# Editing a nanobody against a DUF4318 protein

Our target is a DUF4318 domain-containing protein from Eubacteriales, and the sequence we use may be just one domain of it. The site lies mainly across beta strands, where aromatic and aliphatic side chains sit among polar ones.

The target sequence: MARKISAMRAEEKLGGFATAKKHITVQYNERERSVDNLLSLIRRDAIENHGITDDDITEVNVYIKPEENAVYYVINNKVQGQIEF

The starting nanobody: QVQLQESGGGLVQPGGSLRLSCAASGFTSKIMAYGWFRQAPGKEREFVAASILLFGATNYADSVKGRFTISTDNAKNTVYLQMNSLNSGDTAVYYCAAITSFDGDLEDEESYAYWGQGTQVTVSS

Here is the predicted structure of the unmutated complex.
């Protein structure tokens, strides 16, 4: 059935866009930010400033606004925060 | 001058539906989120639903999930709460609330700086 085929593909997967390691860089004027670094800063901000337990994080929504020098985020569709771009 | 005005409350039979509206006026700062809270007689006010305008994300209390839907009409600065499959446990005064800062927990009433006067919803038994 379709489930067996999916499991076999997952076990034999050597490459592909879905599994490829992805690095995202945001550039605005003379500033450049790695999304991986922004995500690390968001995690720290959520834990340190919003009392979030890391293991409780199931969804992170991120909205990058370089023109405002801000990155907005929402943890688990309920805890709002922001960091500098 | 900042005002949140609820409407649409009333008396409804179990299993029935109501749609609440909340019109926002006089805000000089952009509204970042709307919330709906309710307070039954003798109980503390509790979270019902919230909508984050920037992301279009919604969050619901477990007791109303699947039955209630929050929505917004940004052109009218209005938030709605569609309430379906109402039962006696939904009888309460319903409050609209708003956040203008992008900071805080949407389920925590302390995060909301602006509140409406409330509208009564009564589910007959």
């Amino acid at each position: 059935m379709a489930r067996k085929i999916s499991a076999m593909r997952a076990e034999e997967k050597l490459g592909g866009f879905a599994t490829a390691k992805k690095h995202i860089t945001v550039q605005y004027n003379e500033r450049e930010r790695s999304v991986d670094n922004l995500l690390s800063l968001i995690r720290r901000d959520a834990i340190e400033n919003h009392g979030i337990t890391d293991d409780d994080i199931t969804e992170v929504n991120v909205y990058i606004k370089p023109e405002e020098n801000a990155v907005y985020y929402v943890i688990n569709n309920k805890v709002q925060g922001q960091i500098e771009f | 001058q900042v005002q949140l005005q609820e409407s649409g409350g009333g008396l409804v039979q179990p299993g029935g539906s109501l749609r609440l509206s909340c019109a926002a006026s006089g805000f000089t700062s952009k509204i970042m989120a709307y919330g709906w809270f309710r307070q039954a007689p003798g109980k503390e006010r509790e979270f019902v639903a919230a909508s984050i305008l920037l992301f279009g994300a919604t969050n619901y209390a477990d007791s109303v999930k699947g039955r209630f839907t929050i929505s917004t009409d940004n052109a009218k600065n209005t938030v709605y709460l569609q309430m379906n499959s109402l039962n006696s446990g939904d009888t309460a005064v319903y409050y609209c609330a708003a956040i203008t800062s992008f900071d805080g927990d949407l389920e925590d009433e302390e995060s909301y700086a602006y509140w409406g006067q409330g509208t009564q919803v009564t589910v007959s038994s």

All structures and binding effects here are computed, not measured, so they could be mistaken. We number each chain sequentially, without an antibody numbering scheme.

At the outset, the binder uses two loops. From CDR2, I52, L54 and F55 lie against target residues N61 to Y63 and Y72 to V74. From CDR3, F102 and G104 to E107 meet target Y72, V74 and the stretch from K78 to G81. In each round, a script edits the binder, and we compare the result with the best design so far, the parent sequence.

## 1. N59→P + E107→N

We begin with N59→P + E107→N, and the modelled interface deteriorates. In the parent, N59 in CDR2 only brushes target N77 and K78, while E107 in CDR3 rests against K78. The variant cannot be placed reliably, so we have no new contacts to read. Proline restricts the backbone, and asparagine removes a negative charge beside a lysine. Either could matter, and we keep neither.

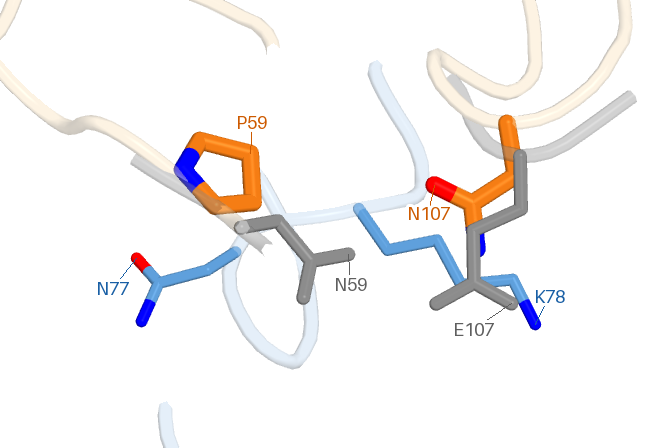
N59→P + E107→N near target N77 and K78, with old side chains in gray, new ones in orange and target residues in blue. The close-ups each come from a single predicted structure, whose polar contacts are dashed; only those that persist from model to model count as bonds in the text.

## 2. F102→L + D103→Y

Next comes F102→L + D103→Y, which is predicted to weaken binding. Both positions are in CDR3. The F102 ring lies against target Y72, V74, Q80 and G81, whereas D103 just grazes target H50 and Q80. Again no trustworthy binding geometry emerges. Losing the ring is a plausible cause, but this pair alone cannot tell us, and the parent stays.

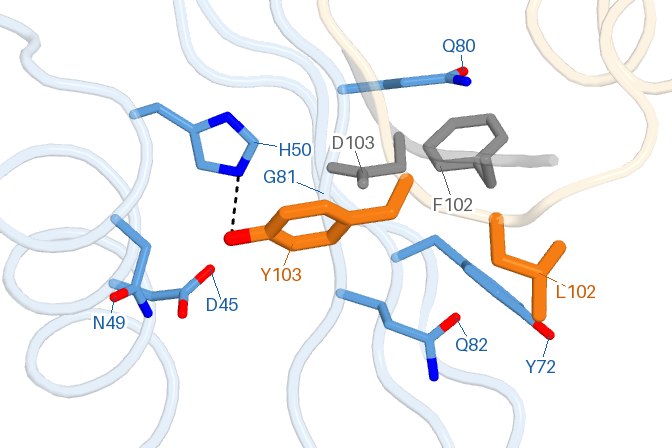
F102→L + D103→Y, with target residues including H50, Y72, Q80 and G81.

## 3. F102→L

On its own, F102→L is predicted to be severely damaging. The model finds no convincing placement once the ring against target Y72, V74, Q80 and G81 is gone. Leucine is still hydrophobic, so we infer that this spot needs the size or flat face of phenylalanine, which can lie close against a glycine's backbone. We keep F102.

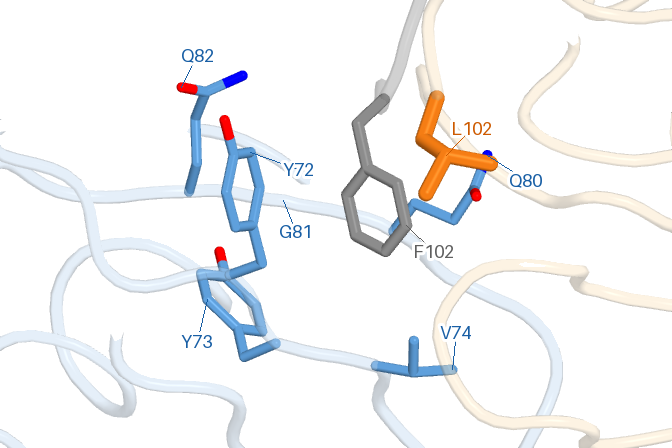
F102→L laid onto the parent's pose, with target residues including Y72, V74, Q80 and G81.

## 4. L106→G

With L106→G, predicted affinity decreases sharply. In the parent, this CDR3 leucine makes a backbone-to-backbone hydrogen bond with target K78 and leans on K78 and Q80. Glycine could form the same bond in principle, but the variant has no dependable pose. Removing the side chain probably costs packing and loosens the loop that presents the bond. The leucine stays.

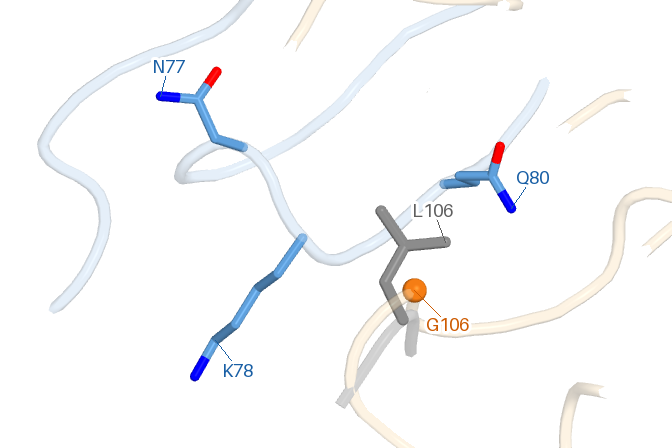
L106→G laid onto the parent's pose, beside target N77, K78 and Q80.

## 5. F55→S

Turning to CDR2, F55→S is predicted to be tolerated, with no real gain or loss. Phenylalanine spans target N61, V62, Y63, Y73 and V74, while serine reaches only Y63. Elsewhere, binder A57 settles against target N77, and binder E107 loses its contact with K78. The contacts don't explain why giving up so much surface costs so little. With no improvement, we retain the parent.

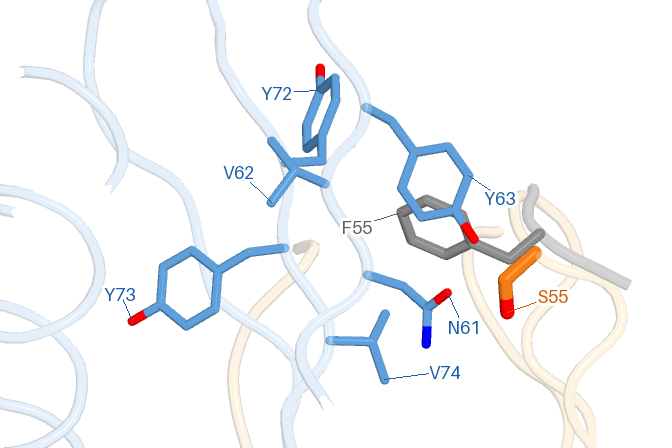
F55→S, with target N61, V62, Y63, Y72, Y73 and V74.

## 6. I99→L

The edit I99→L leaves predicted affinity about the same. This position, at the start of CDR3, only skims target Q80 with either side chain. Rearranging a hydrocarbon seems to offer nothing new to that polar neighbour, and the edit is not carried forward.

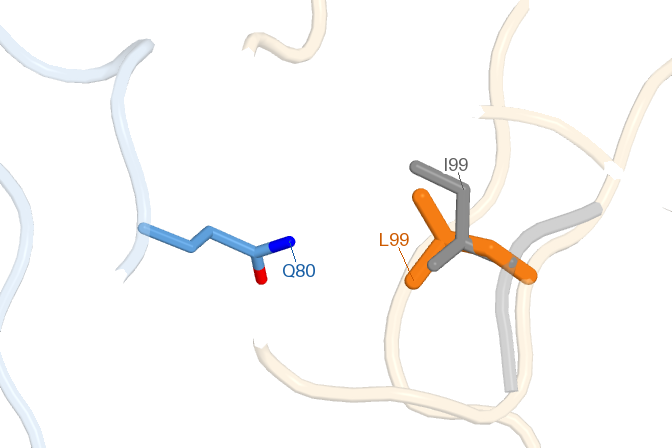
I99→L beside target Q80.

## 7. A57→I

With A57→I, the modelled interface improves. The small CDR2 alanine hardly reaches target N77, but isoleucine fits against N61, V74 and N77. The likely benefit is filled space, with a branched hydrophobic side chain covering the valine and the flanks of the asparagines. This variant becomes the parent sequence.

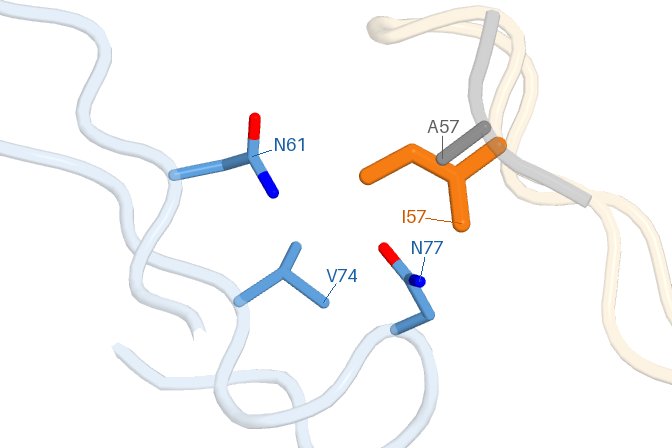
A57→I, with target N61, V74 and N77.

## 8. I99→Q

Now I99→Q is predicted to strengthen binding. A glancing contact with target Q80 becomes a hydrogen bond. Glutamine has an amide that can pair with the target's amide, which neither isoleucine nor leucine can offer, and that probably explains the gain. Meanwhile binder F55 gains contact with target Y73, F102 loses V74, and L106 loses its packing against K78. We carry Q99 forward alongside I57.

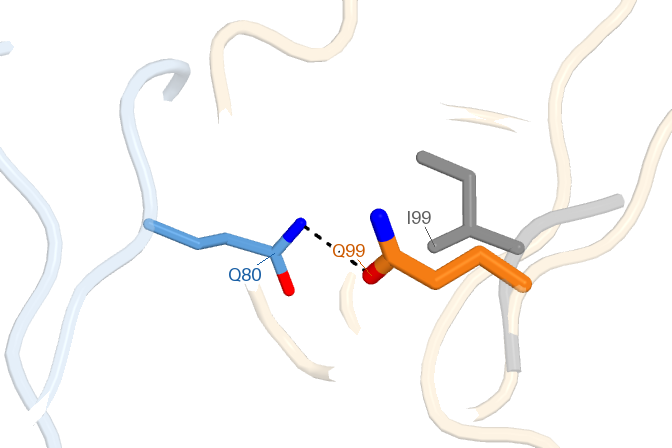
I99→Q beside target Q80.

## 9. F55→Y

The edit F55→Y is predicted to diminish binding. In this parent, the CDR2 ring covers target N61, V62, Y63, Y72, Y73 and V74, yet tyrosine holds only Y63. Binder L54 also loses Y63, although L106 regains K78. Perhaps the added hydroxyl does not fit and displaces the ring. Lost contact alone is an incomplete explanation, since serine was tolerated in an earlier parent. We keep F55.

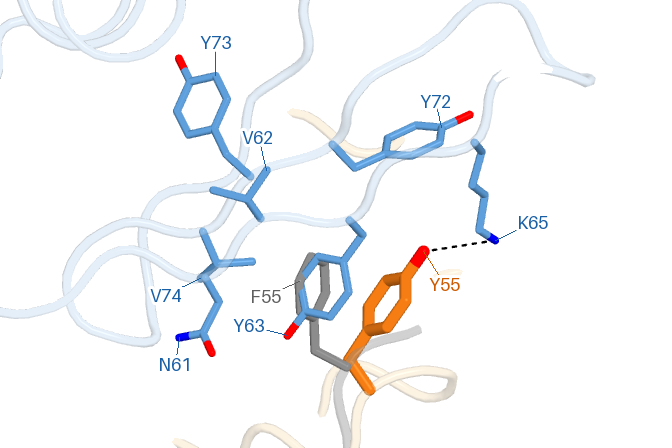
F55→Y, with target residues including N61, V62, Y63, Y73 and V74.

## 10. L106→G

We meet L106→G again, now alongside I57 and Q99, and the modelled interface deteriorates badly. Here the parent's leucine lies against target Q80 and keeps its backbone bond to K78. With glycine, the binder again has no reliable position. The gains elsewhere apparently cannot replace this residue's support for CDR3, so L106 remains.

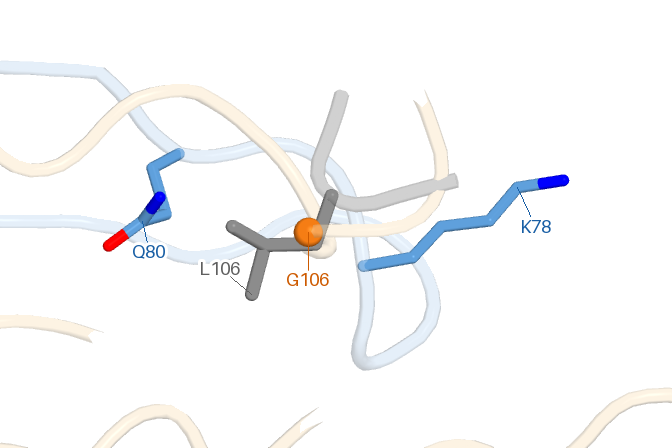
L106→G laid onto the parent's pose, beside target K78 and Q80.

## 11. I57→E + D103→T

For I57→E + D103→T, predicted affinity decreases. In CDR2, glutamate still contacts target N61 and V74 and adds a hydrogen bond to N61, but it loses N77. In CDR3, threonine stays as marginal to target H50 and Q80 as aspartate was. Binder F55 loses N61, while L106 regains K78. Putting a charge against a valine may cost more than the new bond repays, though we cannot separate the edits. Both are dropped.

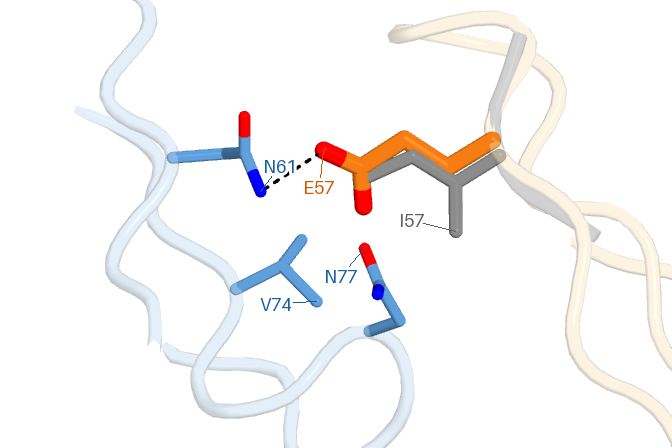
I57→E, with target N61, V74 and N77.

## 12. I52→V

The edit I52→V makes little difference to predicted binding. Shortening this CDR2 side chain gives up its contact with target V74, leaving only a faint touch on Q80. Elsewhere, binder F102 picks up V74, N59 hydrogen-bonds to the backbone of target N77, and D105 forms a salt bridge with target K78. Those adjustments may offset the loss, but the parent is unchanged.

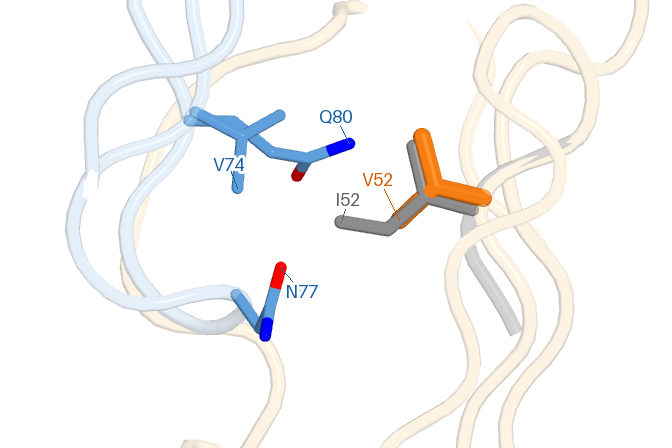
I52→V, with target V74, N77 and Q80.

## 13. L54→M + D103→W

Together, L54→M + D103→W are predicted to boost binding. Methionine in CDR2 keeps leucine's contacts with target Y63 and Y72, and its flexible, sulfur-containing chain generally suits aromatic rings. In CDR3, tryptophan rests against the target's helical H50, which aspartate scarcely reached. That added surface is an appealing explanation, but neither edit is tested alone, so the credit belongs to the pair. Both enter the parent sequence.

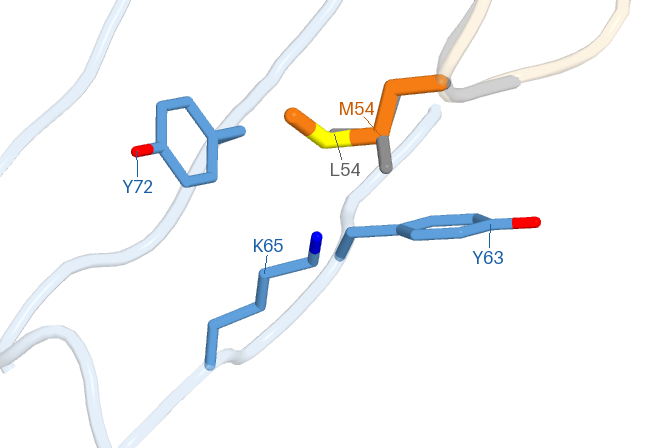
L54→M, with target Y63, K65 and Y72.

## 14. I52→N + E107→D

The combination I52→N + E107→D is predicted to be damaging. In CDR2, asparagine trades isoleucine's packing against target V74 and Q80 for a hydrogen bond to Q80. In CDR3, the shorter aspartate still touches target K78 but loses the salt bridge that E107 makes in this parent.

Elsewhere, binder F102 regains V74, W103 hydrogen-bonds to H50, the G104 backbone gains a bond to Q80, and D105 loses V79. Extra hydrogen bonds evidently do not guarantee a better prediction. We cannot tell which edit is responsible, and we keep neither.

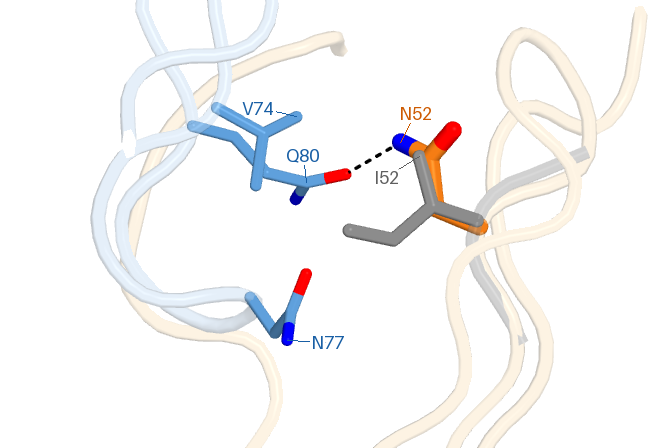
I52→N, with target V74, N77 and Q80.

## 15. F102→L

Returning to F102→L in the current parent, we see predicted affinity decrease steeply. This time there are contacts to compare. Phenylalanine meets target Y72, Y73, Q80 and G81, while leucine retains only Y72 and Q80. Binder L106 regains K78, without rescuing the result. This supports our inference that the broad ring fills a space leucine cannot, and F102 stays.

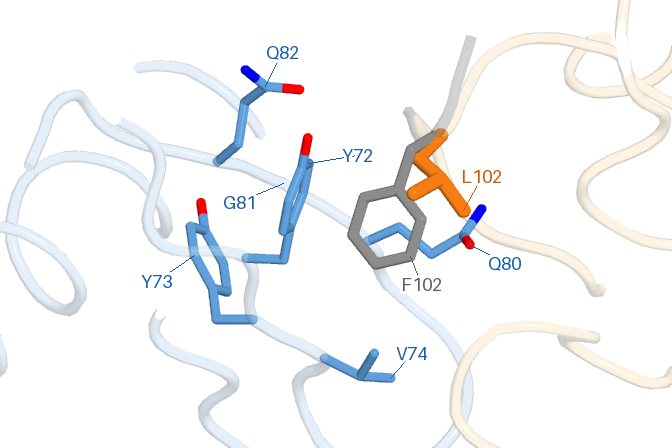
F102→L, with target residues including Y72, Y73, Q80 and G81.

## 16. E107→Y

The edit E107→Y is predicted to be tolerated, leaving us about level. Tyrosine still lies against target K78 but cannot make glutamate's salt bridge. Binder D105 forms one with K78 instead, which may compensate. The backbone of binder S101 also bonds to target Q82, and L106 shifts its packing from Q80 to K78. The acid at 107 therefore looks replaceable, though we retain it.

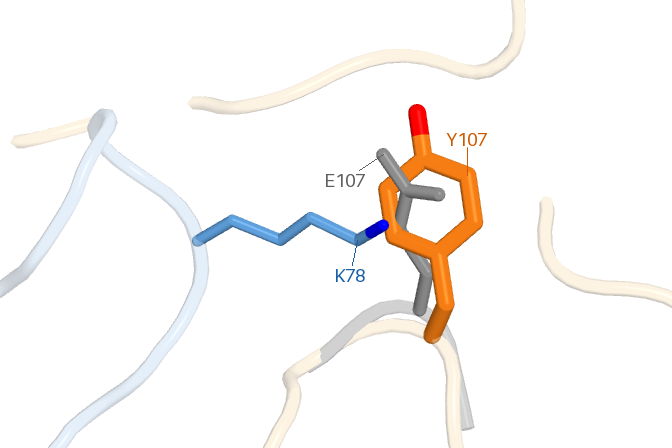
E107→Y beside target K78.

## 17. F55→V

Back in CDR2, F55→V is predicted to weaken binding. Valine touches only target Y63, abandoning N61, V62, Y72, Y73 and V74. Binder M54 also loses Y63, while L106 regains K78. Both valine and tyrosine thus cost the neighbour at 54 its hold on Y63, which serine did not. That shared disturbance may explain the difference, although the parents differ too. We keep F55.

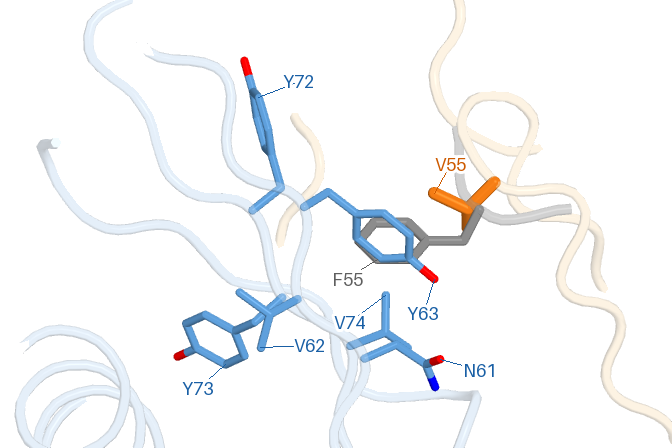
F55→V, with target N61, V62, Y63, Y72, Y73 and V74.

## What this target wants

The best design comes from round 13 and carries L54→M + A57→I + I99→Q + D103→W. Its predicted binding is far better than at the start, although confidence in the modelled interface is only moderate.

The final sequence: QVQLQESGGGLVQPGGSLRLSCAASGFTSKIMAYGWFRQAPGKEREFVAASILMFGITNYADSVKGRFTISTDNAKNTVYLQMNSLNSGDTAVYYCAAQTSFWGDLEDEESYAYWGQGTQVTVSS

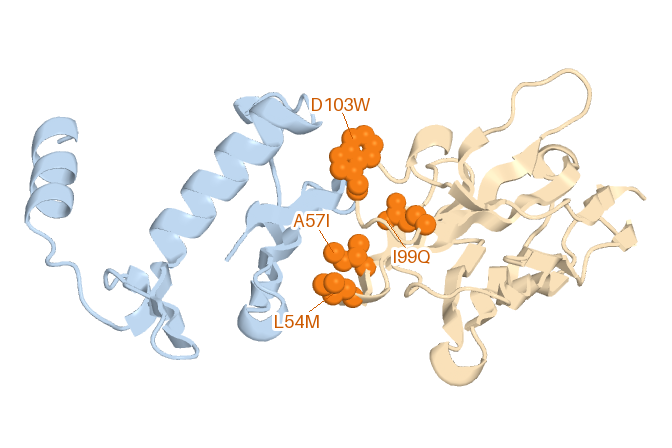
The final complex, with the target in pale blue, the binder in pale orange and side chains that differ from the start as orange spheres.

In CDR3, the predictions most clearly favor phenylalanine at 102, against target Y72 and G81, and leucine at 106, beside target Q80. Around them, the backbones of binder G104 and L106 bond to target Q80 and K78. Glutamine at 99 supplies a polar partner for Q80, and an acid at 105 or 107 can meet K78.

In CDR2, they favor a hydrophobic surface over the target's strands. That means isoleucine at 57 against target V74, isoleucine or valine at 52, and phenylalanine at 55, although serine is tolerated there in the starting design. Methionine at 54, against the target's tyrosines, and tryptophan at 103, against target H50, are favored as a pair.

The predictions argue against leucine at 102, glycine at 106, and tyrosine or valine at 55. More tentatively, because those edits come in pairs, they discourage trading hydrophobic contact at 52 or 57 for a hydrogen bond.